# Fitting an antibody to the loops of a histidine kinase

The surface this antibody Fv covers is a patch of loops, bordered by helices and strands, on a bacterial histidine kinase. The structures and outcomes below are model-based predictions, none tested experimentally.

Target: MALSETVRLSELLRKMLSFSRPDEEERHPTDINTILDEILLLHEKQLREHSIRVSSSFAEGLEKVYASKNHLRQVFLNIISNARDAMPEGGTLTVKTNGGKDNVQIQISDTGIGIREENLDKIFDAFFTTKNGRKDAGLGLSVCYGFVKDHGGDIKVESKVGSGTTFTIILPVFIPSI

Starting antibody: VH: QVQLQQSDAELVKPGASVKISCKASGYDFDDGLMHWVKQKPEQGLEWIGYIFLEDGDTKYNEKFKGKATLTADKSSSTAYMQLNSLTSEDSAVYFCKMAQGGYWGQGTTLTVSS VL: DIVMTQSQKFMSTSLGNRVSVTCKASQNIGYRLAWFQQKPGQSPKTLIYSASTRLSGVPDRFTGSGSGTDFTLTINNVQSEDLAEYFCQQTYSGTRTFGGGTKLEIK

Here is the predicted structure of the unmutated complex.
């Protein structure tokens, strides 16, 4: 009885803490370039310490997307973390944004070890990992895929062993109520 | 397929300078980060430094500052390491290594002898 | 600089055996460790990044483990072509450093 109530209280507290950050969990018209700028600024030192150079090219006048800022931040951080892990001897992380017809495209590229062709169709699967035996593998790409799909978007990968990997995230532009 | 072809073995006198080349093929040179490594016979490996091939930005092991100078030439897809004021302690095999993909050059043997 | 120590300079084994090469870092480096193989007269070959991630083309009998300060390269079912020197490298700091190497001999 005492243990059961302790577990229940803990669950209640987690719910209350979730409500304490409503503006980042809720969807709003969101500027992708701003999120990416904040992430790259906050992680600049860590990336440099791993001999990783950041190159960015953000489109001017990029349309907003209707998104959870917290969910998009987690997607971008997961992909950037995977890029860092793919460049154990250093390299270049490239982040580009472009506007298309009715969408925003985000490309995150690394010059890392790349993904074997036989694994490209599997990297978004919930149980797939190449980080054997590591407990701190972080968020899976399956969760990133879920967040992007929940936002009406898509995520694609292009990779070649020895040349690196590019993830392309496609999100629909925000269309005010018409 | 990435390939790293290093220049031929060198025999030089103490006090001279030498420039070892590493030509990359099968790779986008502008995306590259090239490491240089020294190996003496019966001894371990020493990291010399790296160079970003796009803009020539470098980092050196403090032990090799003033000894080694790393450069790159985009037009020939070639990275270079110059070693100055050579002594017998500089006699070694020198490797270039592309960070991406873990590809190593074949090595360049440098012999410094009077 | 981060000192990488491979306490055994030489090891001998027989075909089909299992061997373990150890590497110790002077400070916590997380998972930022690579393993290299150098066969006699050849340039080094990268086997493993990030303590346990095998590169494409590296046989499954090579496994890496460990984190923090203590790392192990395990070679299962040793083959004659595994005659080589094995060394670790930390990839944690900008100033890379190598272990002293472990020469594997096959009886």
């Amino acid at each position: 009885m005492a243990l059961s109530e302790t577990v229940r209280l803990s669950e209640l507290l987690r719910k209350m803490l979730s409500f304490s950050r409503p503006d980042e969990e809720e969807r709003h018209p969101t500027d992708i370039n701003t999120i990416l700028d904040e992430i790259l600024l906050l992680h600049e030192k860590q990336l440099r310490e791993h001999s990783i150079r950041v190159s960015s090219s953000f489109a001017e006048g990029l349309e907003k997307v209707y998104a959870s800022k917290n969910h998009l931040r987690q997607v971008f951080l997961n992909i950037i973390s995977n890029a860092r892990d793919a460049m154990p001897e250093g390299g270049t992380l490239t982040v580009k944004t472009n506007g298309g017809k009715d969408n925003v495209q985000i490309q995150i590229s690394d010059t890392g070890i790349g993904i074997r062709e036989e694994n490209l169709d599997k990297i978004f699967d919930a149980f797939f990992t190449t980080k054997n035996g590591r407990k701190d593998a972080g968020l899976g790409l399956s969760v990133c895929y879920g967040f992007v799909k929940d936002h009406g978007g898509d995520i694609k990968v292009e990779s070649k062993v020895g040349s690196g990997t590019t993830f392309t995230i496609i999100l629909p532009v925000f269309i005010p109520s018409i | 397929q990435v390939q790293l072809q290093q220049s031929d073995a060198e025999l030089v006198k103490p006090g001279a300078s030498v420039k070892i080349s590493c030509k990359a093929s099968g790779y986008d040179f502008d995306d590259g980060l090239m490491h240089w490594v020294k190996q003496k016979p019966e001894q371990g490996l020493e990291w010399i430094g790296y160079i970003f091939l796009e803009d020539g930005d470098t980092k050196y092991n403090e032990k090799f500052k003033g000894k080694a100078t790393l450069t790159a030439d985009k037009s020939s897809s070639t990275a270079y390491m110059q070693l100055n004021s050579l002594t017998s302690e500089d006699s070694a095999v020198y490797f270039c290594k592309m960070a991406q993909g873990g590809y190593w050059g074949q090595g360049t043997t440098l012999t410094v002898s009077s | 600089d981060i000192v990488m120590t491979q306490s055994q300079k030489f090891m001998s084994t027989s075909l089909g055996n299992r061997v373990s090469v150890t590497c110790k870092a002077s400070q916590n480096i997380g998972y930022r460790l690579a393993w290299f193989q150098q066969k006699p007269g050849q340039s080094p070959k990268t086997l493993i990044y990030s303590a346990s991630t095998r590169l494409s083309g590296v046989p499954d009998r090579f496994t890496g483990s460990g984190s923090g300060t203590d790392f192990t390269l395990t070679i299962n079912n040793v083959q004659s072509e595994d005659l080589a020197e094995y060394f670790c490298q930390q990839t944690y700091s900008g100033t890379r450093t190598f272990g002293g190497g472990t020469k594997l001999e096959i009886k």

Numbering is sequential along each chain. Every variant is built on, and compared with, the current lead, initially the starting antibody.

## Around target Pro88, Glu89 and Ser51

What does the light-chain framework replacement Y49D do?

Result: The calculation strongly disfavors it. Tyrosine lies against target Pro88, Glu89 and Ile113 and hydrogen-bonds to Glu89; with aspartate, the antibody cannot be placed reliably. The short acid probably cannot cover the surface that the ring spans.

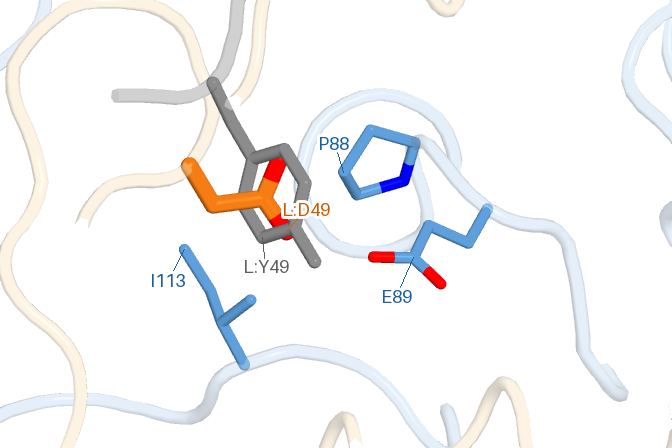
Light-chain Y49D, with the old side chain gray, the new one orange, and target Pro88, Glu89 and Ile113 blue. Each close-up shows one of several predicted models, with close polar atoms joined by dashes; only those that persist from model to model count as bonds in the text.

How does heavy-chain Y50N, in CDR-H2, fare?

Result: The modelled interface improves, making this the current lead. Tyrosine only rests against target Ser51, whereas asparagine hydrogen-bonds to it, suggesting that a small amide better suits this polar spot. Light-chain Arg96 loses its bond to that serine, but heavy-chain Glu54 gains a salt bridge to target Arg53.

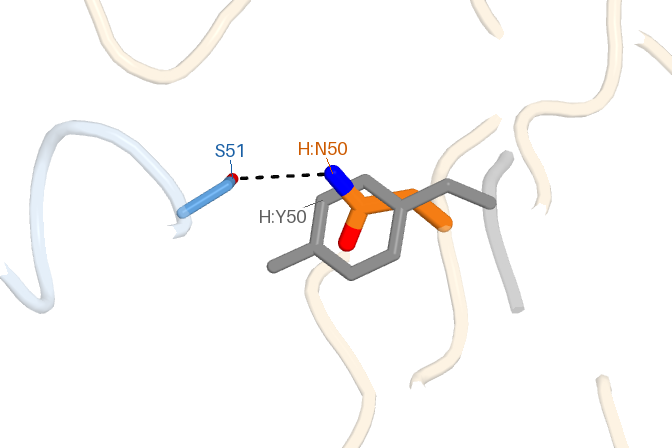
Heavy-chain Y50N beside target Ser51.

What about heavy-chain A99I with light-chain T91V and R96N, in the CDR3 loops?

Result: The variant is disfavored. The antibody shifts, and isoleucine only grazes target Glu89, where alanine packed. Valine adds contact with Glu89, but asparagine loses arginine's hydrogen bond to the target Pro88 backbone. No single replacement can be blamed.

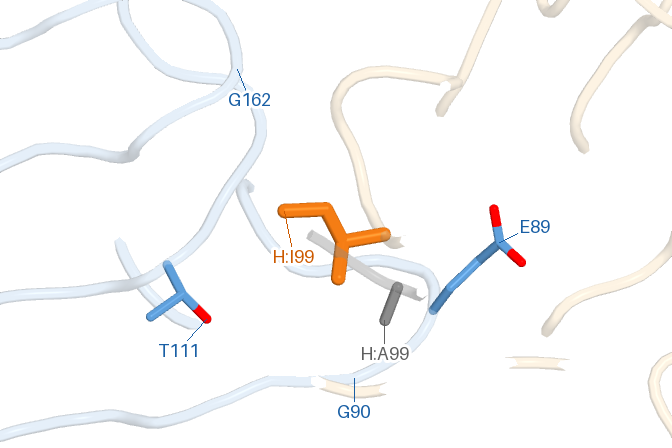
Heavy-chain A99I near target Glu89 and Gly162.

What follows from heavy-chain L33R in CDR-H1 with light-chain S50R and S56D in CDR-L2?

Result: The modelled interface deteriorates sharply. The original residues touch target Gly90, Asp85 (faintly) and Val161, respectively. Three new charges may be hard to accommodate, but there is no dependable structure to inspect.

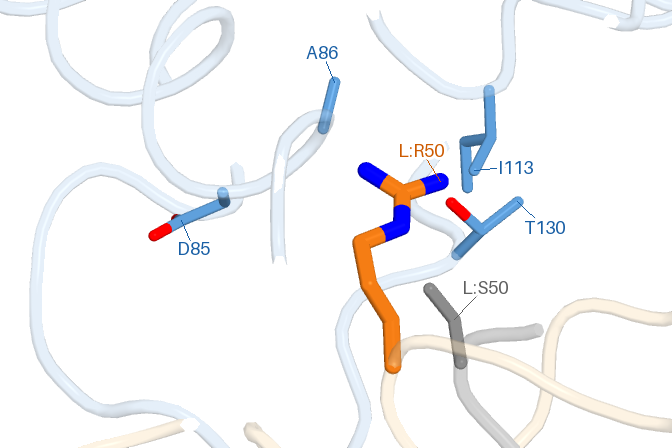
Light-chain S50R near target Asp85 and Ile113.

## Around target Thr111, Ile113 and the rim

How does heavy-chain F29N, in CDR-H1, compare?

Result: It is favored and becomes the current lead. Phenylalanine has no lasting target contact, and asparagine merely brushes target Thr111. Light-chain Tyr31 gains packing and a hydrogen bond with target Asp85, while some heavy-chain packing disappears. Local contacts do not explain the gain, which may be indirect.

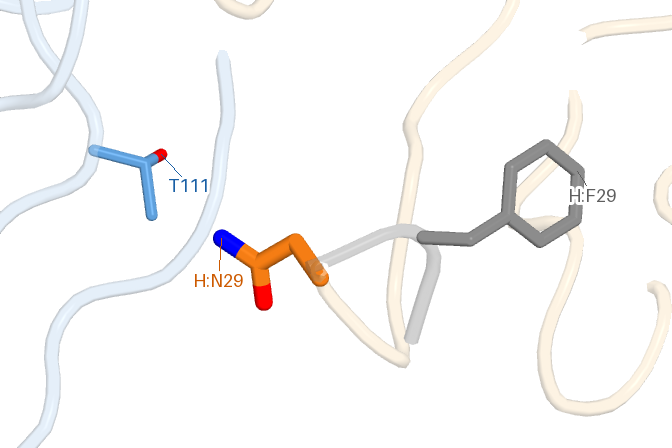
Heavy-chain F29N near target Thr111.

What happens with heavy-chain L33N and G101L (CDR-H3) plus light-chain Y49L?

Result: The calculation disfavors them. Asparagine hydrogen-bonds to the backbone of target Glu89 and Gly90, and heavy-chain Leu101 settles against target Gly162. Light-chain Leu49, however, loses the bond to target Glu89 and the contact with Ile113. New contacts need not repay lost ones.

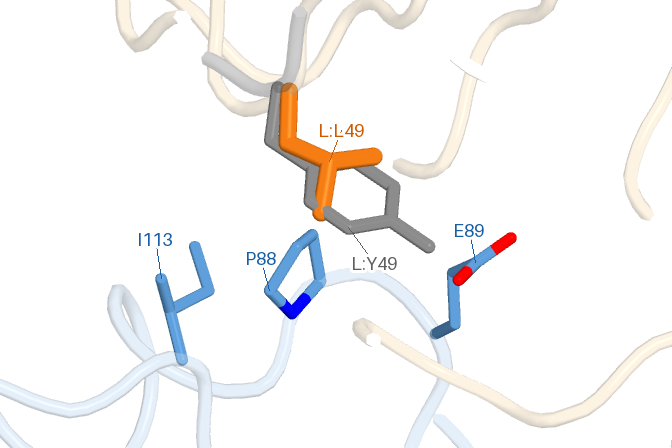
Light-chain Y49L beside target Pro88, Glu89 and Ile113.

What does light-chain S93R, in CDR-L3, do?

Result: The calculation is indifferent, and the current lead stays. Serine has no consistent partner, and arginine skims target Glu49 without forming a salt bridge. Mere proximity of opposite charges appears insufficient.

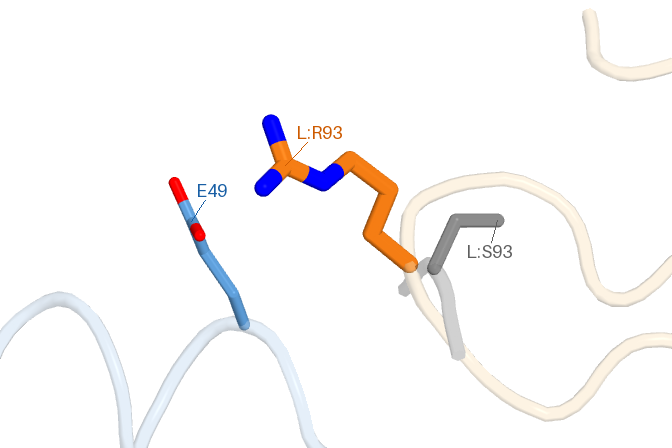
Light-chain S93R near target Glu49.

How does heavy-chain Q100H, in CDR-H3, fare?

Result: The modelled interface deteriorates. Glutamine lies against target Thr111, whereas histidine meets Gly112 and Ile113, and light-chain Tyr31 loses target Asp85. The flexible amide may fit here better than a rigid ring.

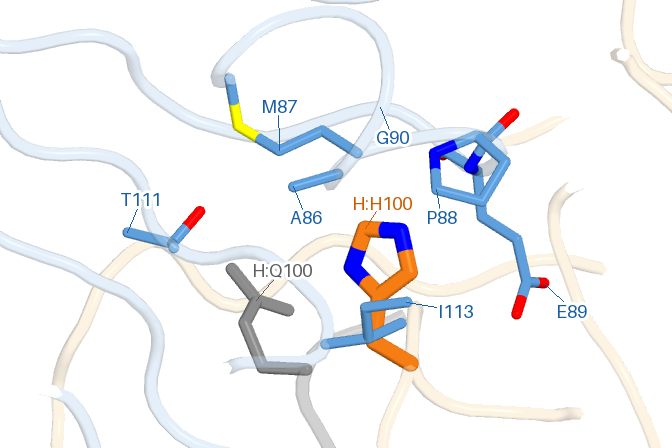
Heavy-chain Q100H near target Thr111 and Ile113, with the old binder laid onto the new pose.

What about light-chain Y49E with T53M and S56F in neighboring CDR-L2?

Result: This combination is disfavored. Methionine firms up contact with target Ile113, while phenylalanine finds no stable partner. Glutamate keeps tyrosine's contact with target Pro88 but brings negative charge close to Glu89, a plausible source of repulsion.

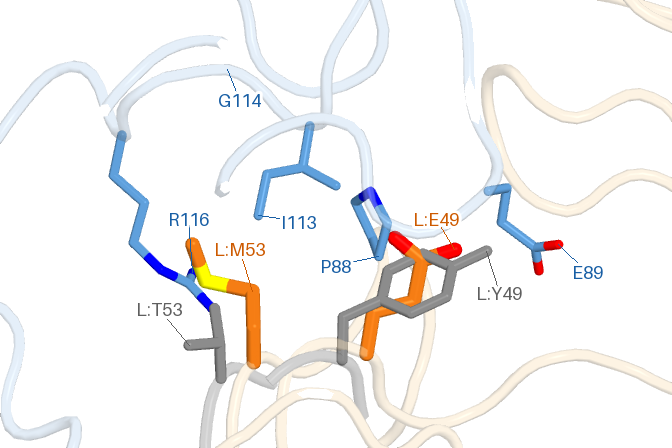
Light-chain Y49E and T53M near target Pro88, Glu89 and Ile113.

## Around target Gly90, Arg53 and neighboring loops

What does heavy-chain L33Y do?

Result: The calculation disfavors it. Leucine covers target Gly90; tyrosine also reaches Ser51, Arg53 and Gly91. Heavy-chain Phe52 loses its own contact with Gly91, so the larger side chain may compete with a neighbor.

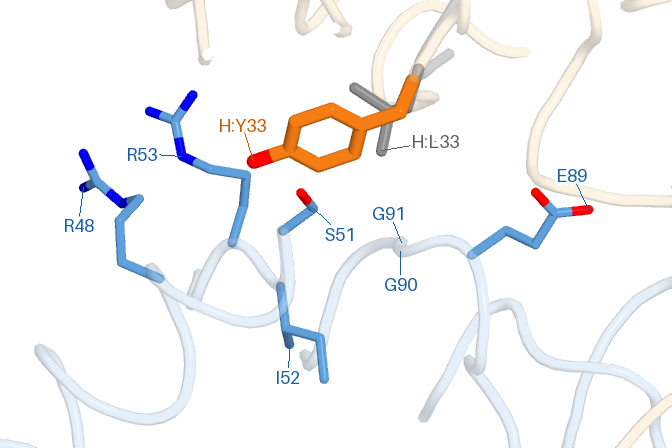
Heavy-chain L33Y among target Ser51, Arg53, Gly90 and Gly91.

How do heavy-chain L33D, E54R and K97R, one in each CDR, fare?

Result: They are strongly disfavored, and no credible pose emerges. In the current lead, leucine covers target Gly90, glutamate grazes Arg53, and lysine forms a salt bridge with Glu89. Burying an acid or putting arginine near target Arg53 could be costly, but the effects are inseparable.

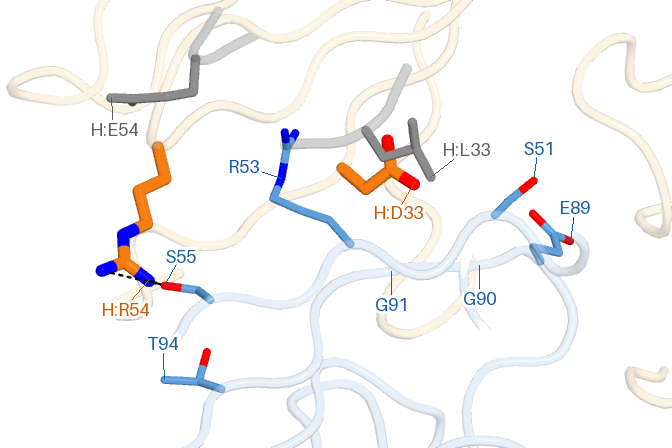
Heavy-chain L33D and E54R near target Arg53, Glu89 and Gly90.

What follows from heavy-chain N50G with light-chain R32Q (CDR-L1) and Y49F?

Result: The modelled interface deteriorates. Glycine gives up the hydrogen bond to target Ser51, glutamine the salt bridge to Asp85, and phenylalanine the hydrogen bond to Glu89, although the ring's packing survives. Any of these polar losses could contribute.

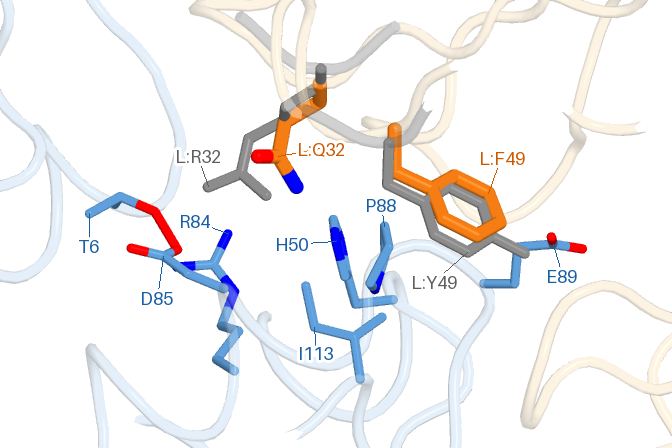
Light-chain Y49F and R32Q near target His50, Asp85 and Glu89.

How does heavy-chain D30T, in CDR-H1, compare?

Result: The outcome is essentially unchanged, and the replacement is not kept. Neither side chain engages the target consistently, which probably explains the tolerance.

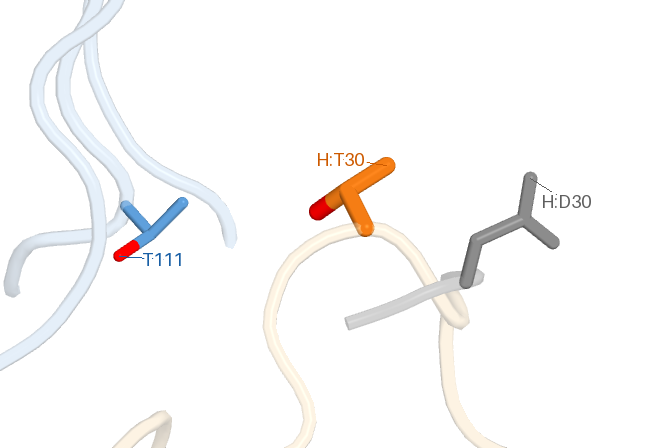
Heavy-chain D30T and target Thr111, with the old binder laid onto the new pose.

What happens with heavy-chain L33F?

Result: It is disfavored. Like tyrosine, phenylalanine spreads from target Gly90 onto Ser51, Arg53 and Gly91, and heavy-chain Phe52 again loses Gly91. This suggests that the ring's bulk, rather than tyrosine's hydroxyl, is the difficulty.

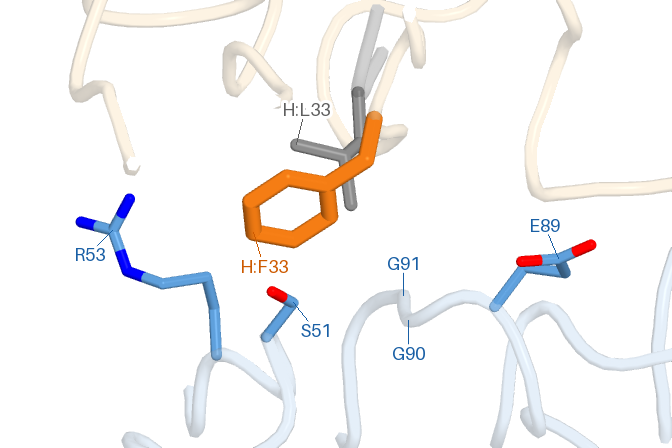
Heavy-chain L33F among target Ser51, Arg53, Gly90 and Gly91.

## The light-chain loops CDR-L2 and CDR-L3

What does light-chain R54F, in CDR-L2, do?

Result: The modelled interface holds level, and the current lead stays. Arginine scarcely reaches target Arg116 and phenylalanine has no lasting contact, so little seems to be at stake.

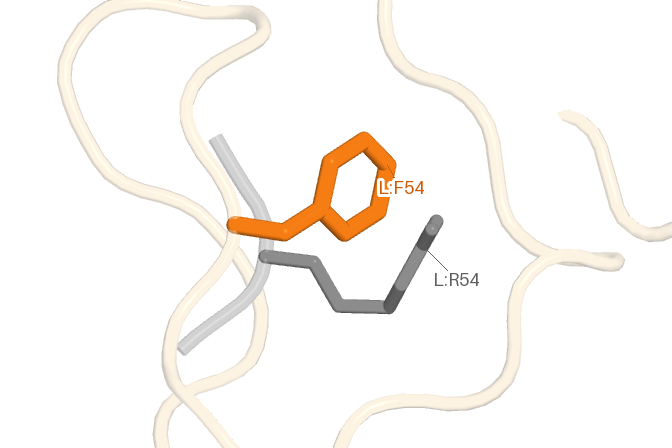
Light-chain R54F, with no target residue close enough to draw.

What about light-chain T53N and L55Y in CDR-L2 with G94L in CDR-L3?

Result: The variant is favored and becomes the current lead. The antibody shifts. Where glycine hardly touched target Glu49, leucine packs against it and hydrogen-bonds to it through its own backbone. Asparagine only brushes target Thr130 and Lys131, and tyrosine loosens the former contact with Ile113. Light-chain Arg32 gains target His50, while light-chain Tyr31 loses target Asp85. The Glu49 contacts may drive the gain, but no variant isolates them.

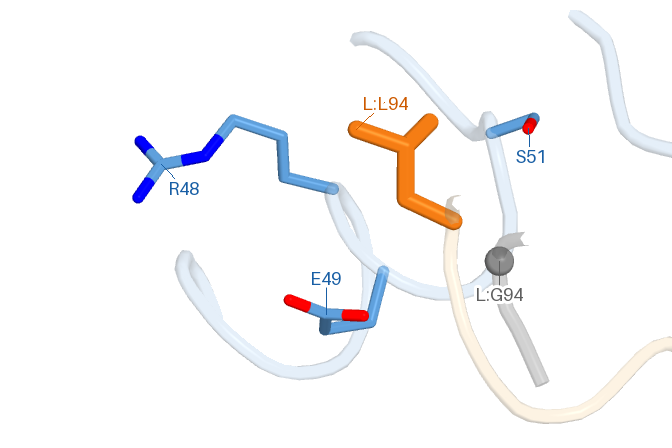
Light-chain G94L beside target Arg48, Glu49 and Ser51.

How do light-chain Y92M, S93A and R96H, all in CDR-L3, fare?

Result: The modelled interface deteriorates. Methionine loses tyrosine's packing and backbone hydrogen bond with target His50, while alanine, like serine, only skims Glu49. Histidine, probably too short, loses arginine's hydrogen bonds to target Ser51 and the backbone of Glu49 and His50. Either loss could matter.

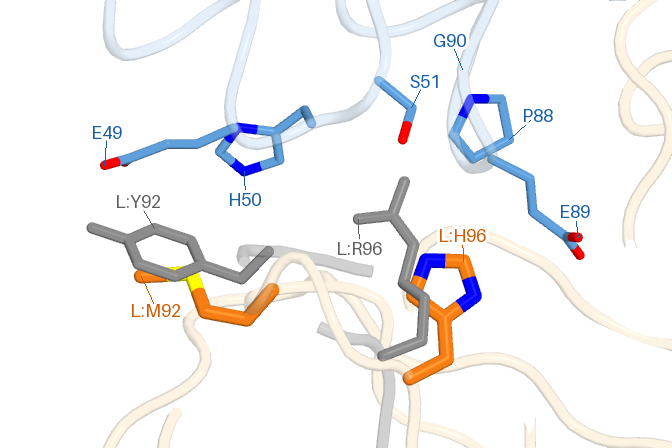
Light-chain Y92M and R96H near target Glu49, His50 and Ser51.

## The whole interface

The best design carries heavy-chain F29N and Y50N with light-chain T53N, L55Y and G94L. The calculation strongly favors it over the start.

Final antibody: VH: QVQLQQSDAELVKPGASVKISCKASGYDNDDGLMHWVKQKPEQGLEWIGNIFLEDGDTKYNEKFKGKATLTADKSSSTAYMQLNSLTSEDSAVYFCKMAQGGYWGQGTTLTVSS VL: DIVMTQSQKFMSTSLGNRVSVTCKASQNIGYRLAWFQQKPGQSPKTLIYSASNRYSGVPDRFTGSGSGTDFTLTINNVQSEDLAEYFCQQTYSLTRTFGGGTKLEIK

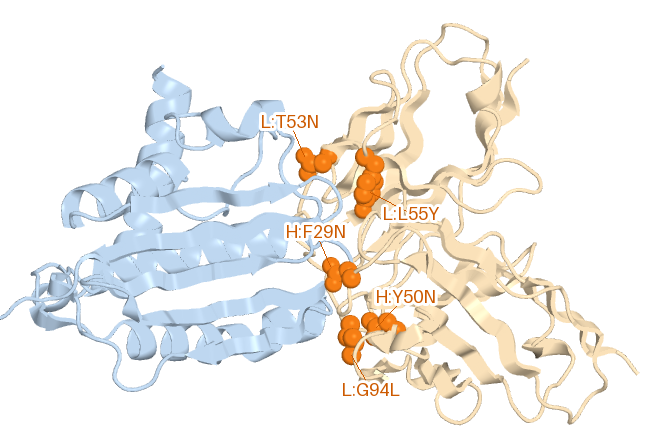
The final complex, target pale blue and binder pale orange, with side chains that differ from the start as orange spheres.

The predictions favor a binder that surrounds the target's Pro88–Gly90 loop, using the ring of light-chain Tyr49, aliphatic heavy-chain Leu33 and Ala99, a hydrogen bond from heavy-chain His35, and positive heavy-chain Lys97 opposite target Glu89. Target Arg53 is met by aromatic Phe52 and acidic Glu54 and Asp55 of the heavy chain.

They also favor amides at heavy-chain positions 50 and 100, facing target Ser51 and Thr111. Along target Glu49 and His50, light-chain Tyr92 and Leu94 supply packing and backbone bonds, while light-chain Arg32 and Arg96 serve as long hydrogen-bond donors.

The calculation argues against aromatic bulk at heavy-chain position 33 and aspartate at light-chain position 49. Less certainly, because the replacements come in groups, it also disfavors charge at heavy-chain position 33 and removing the polar partners of target His50 and Ser51.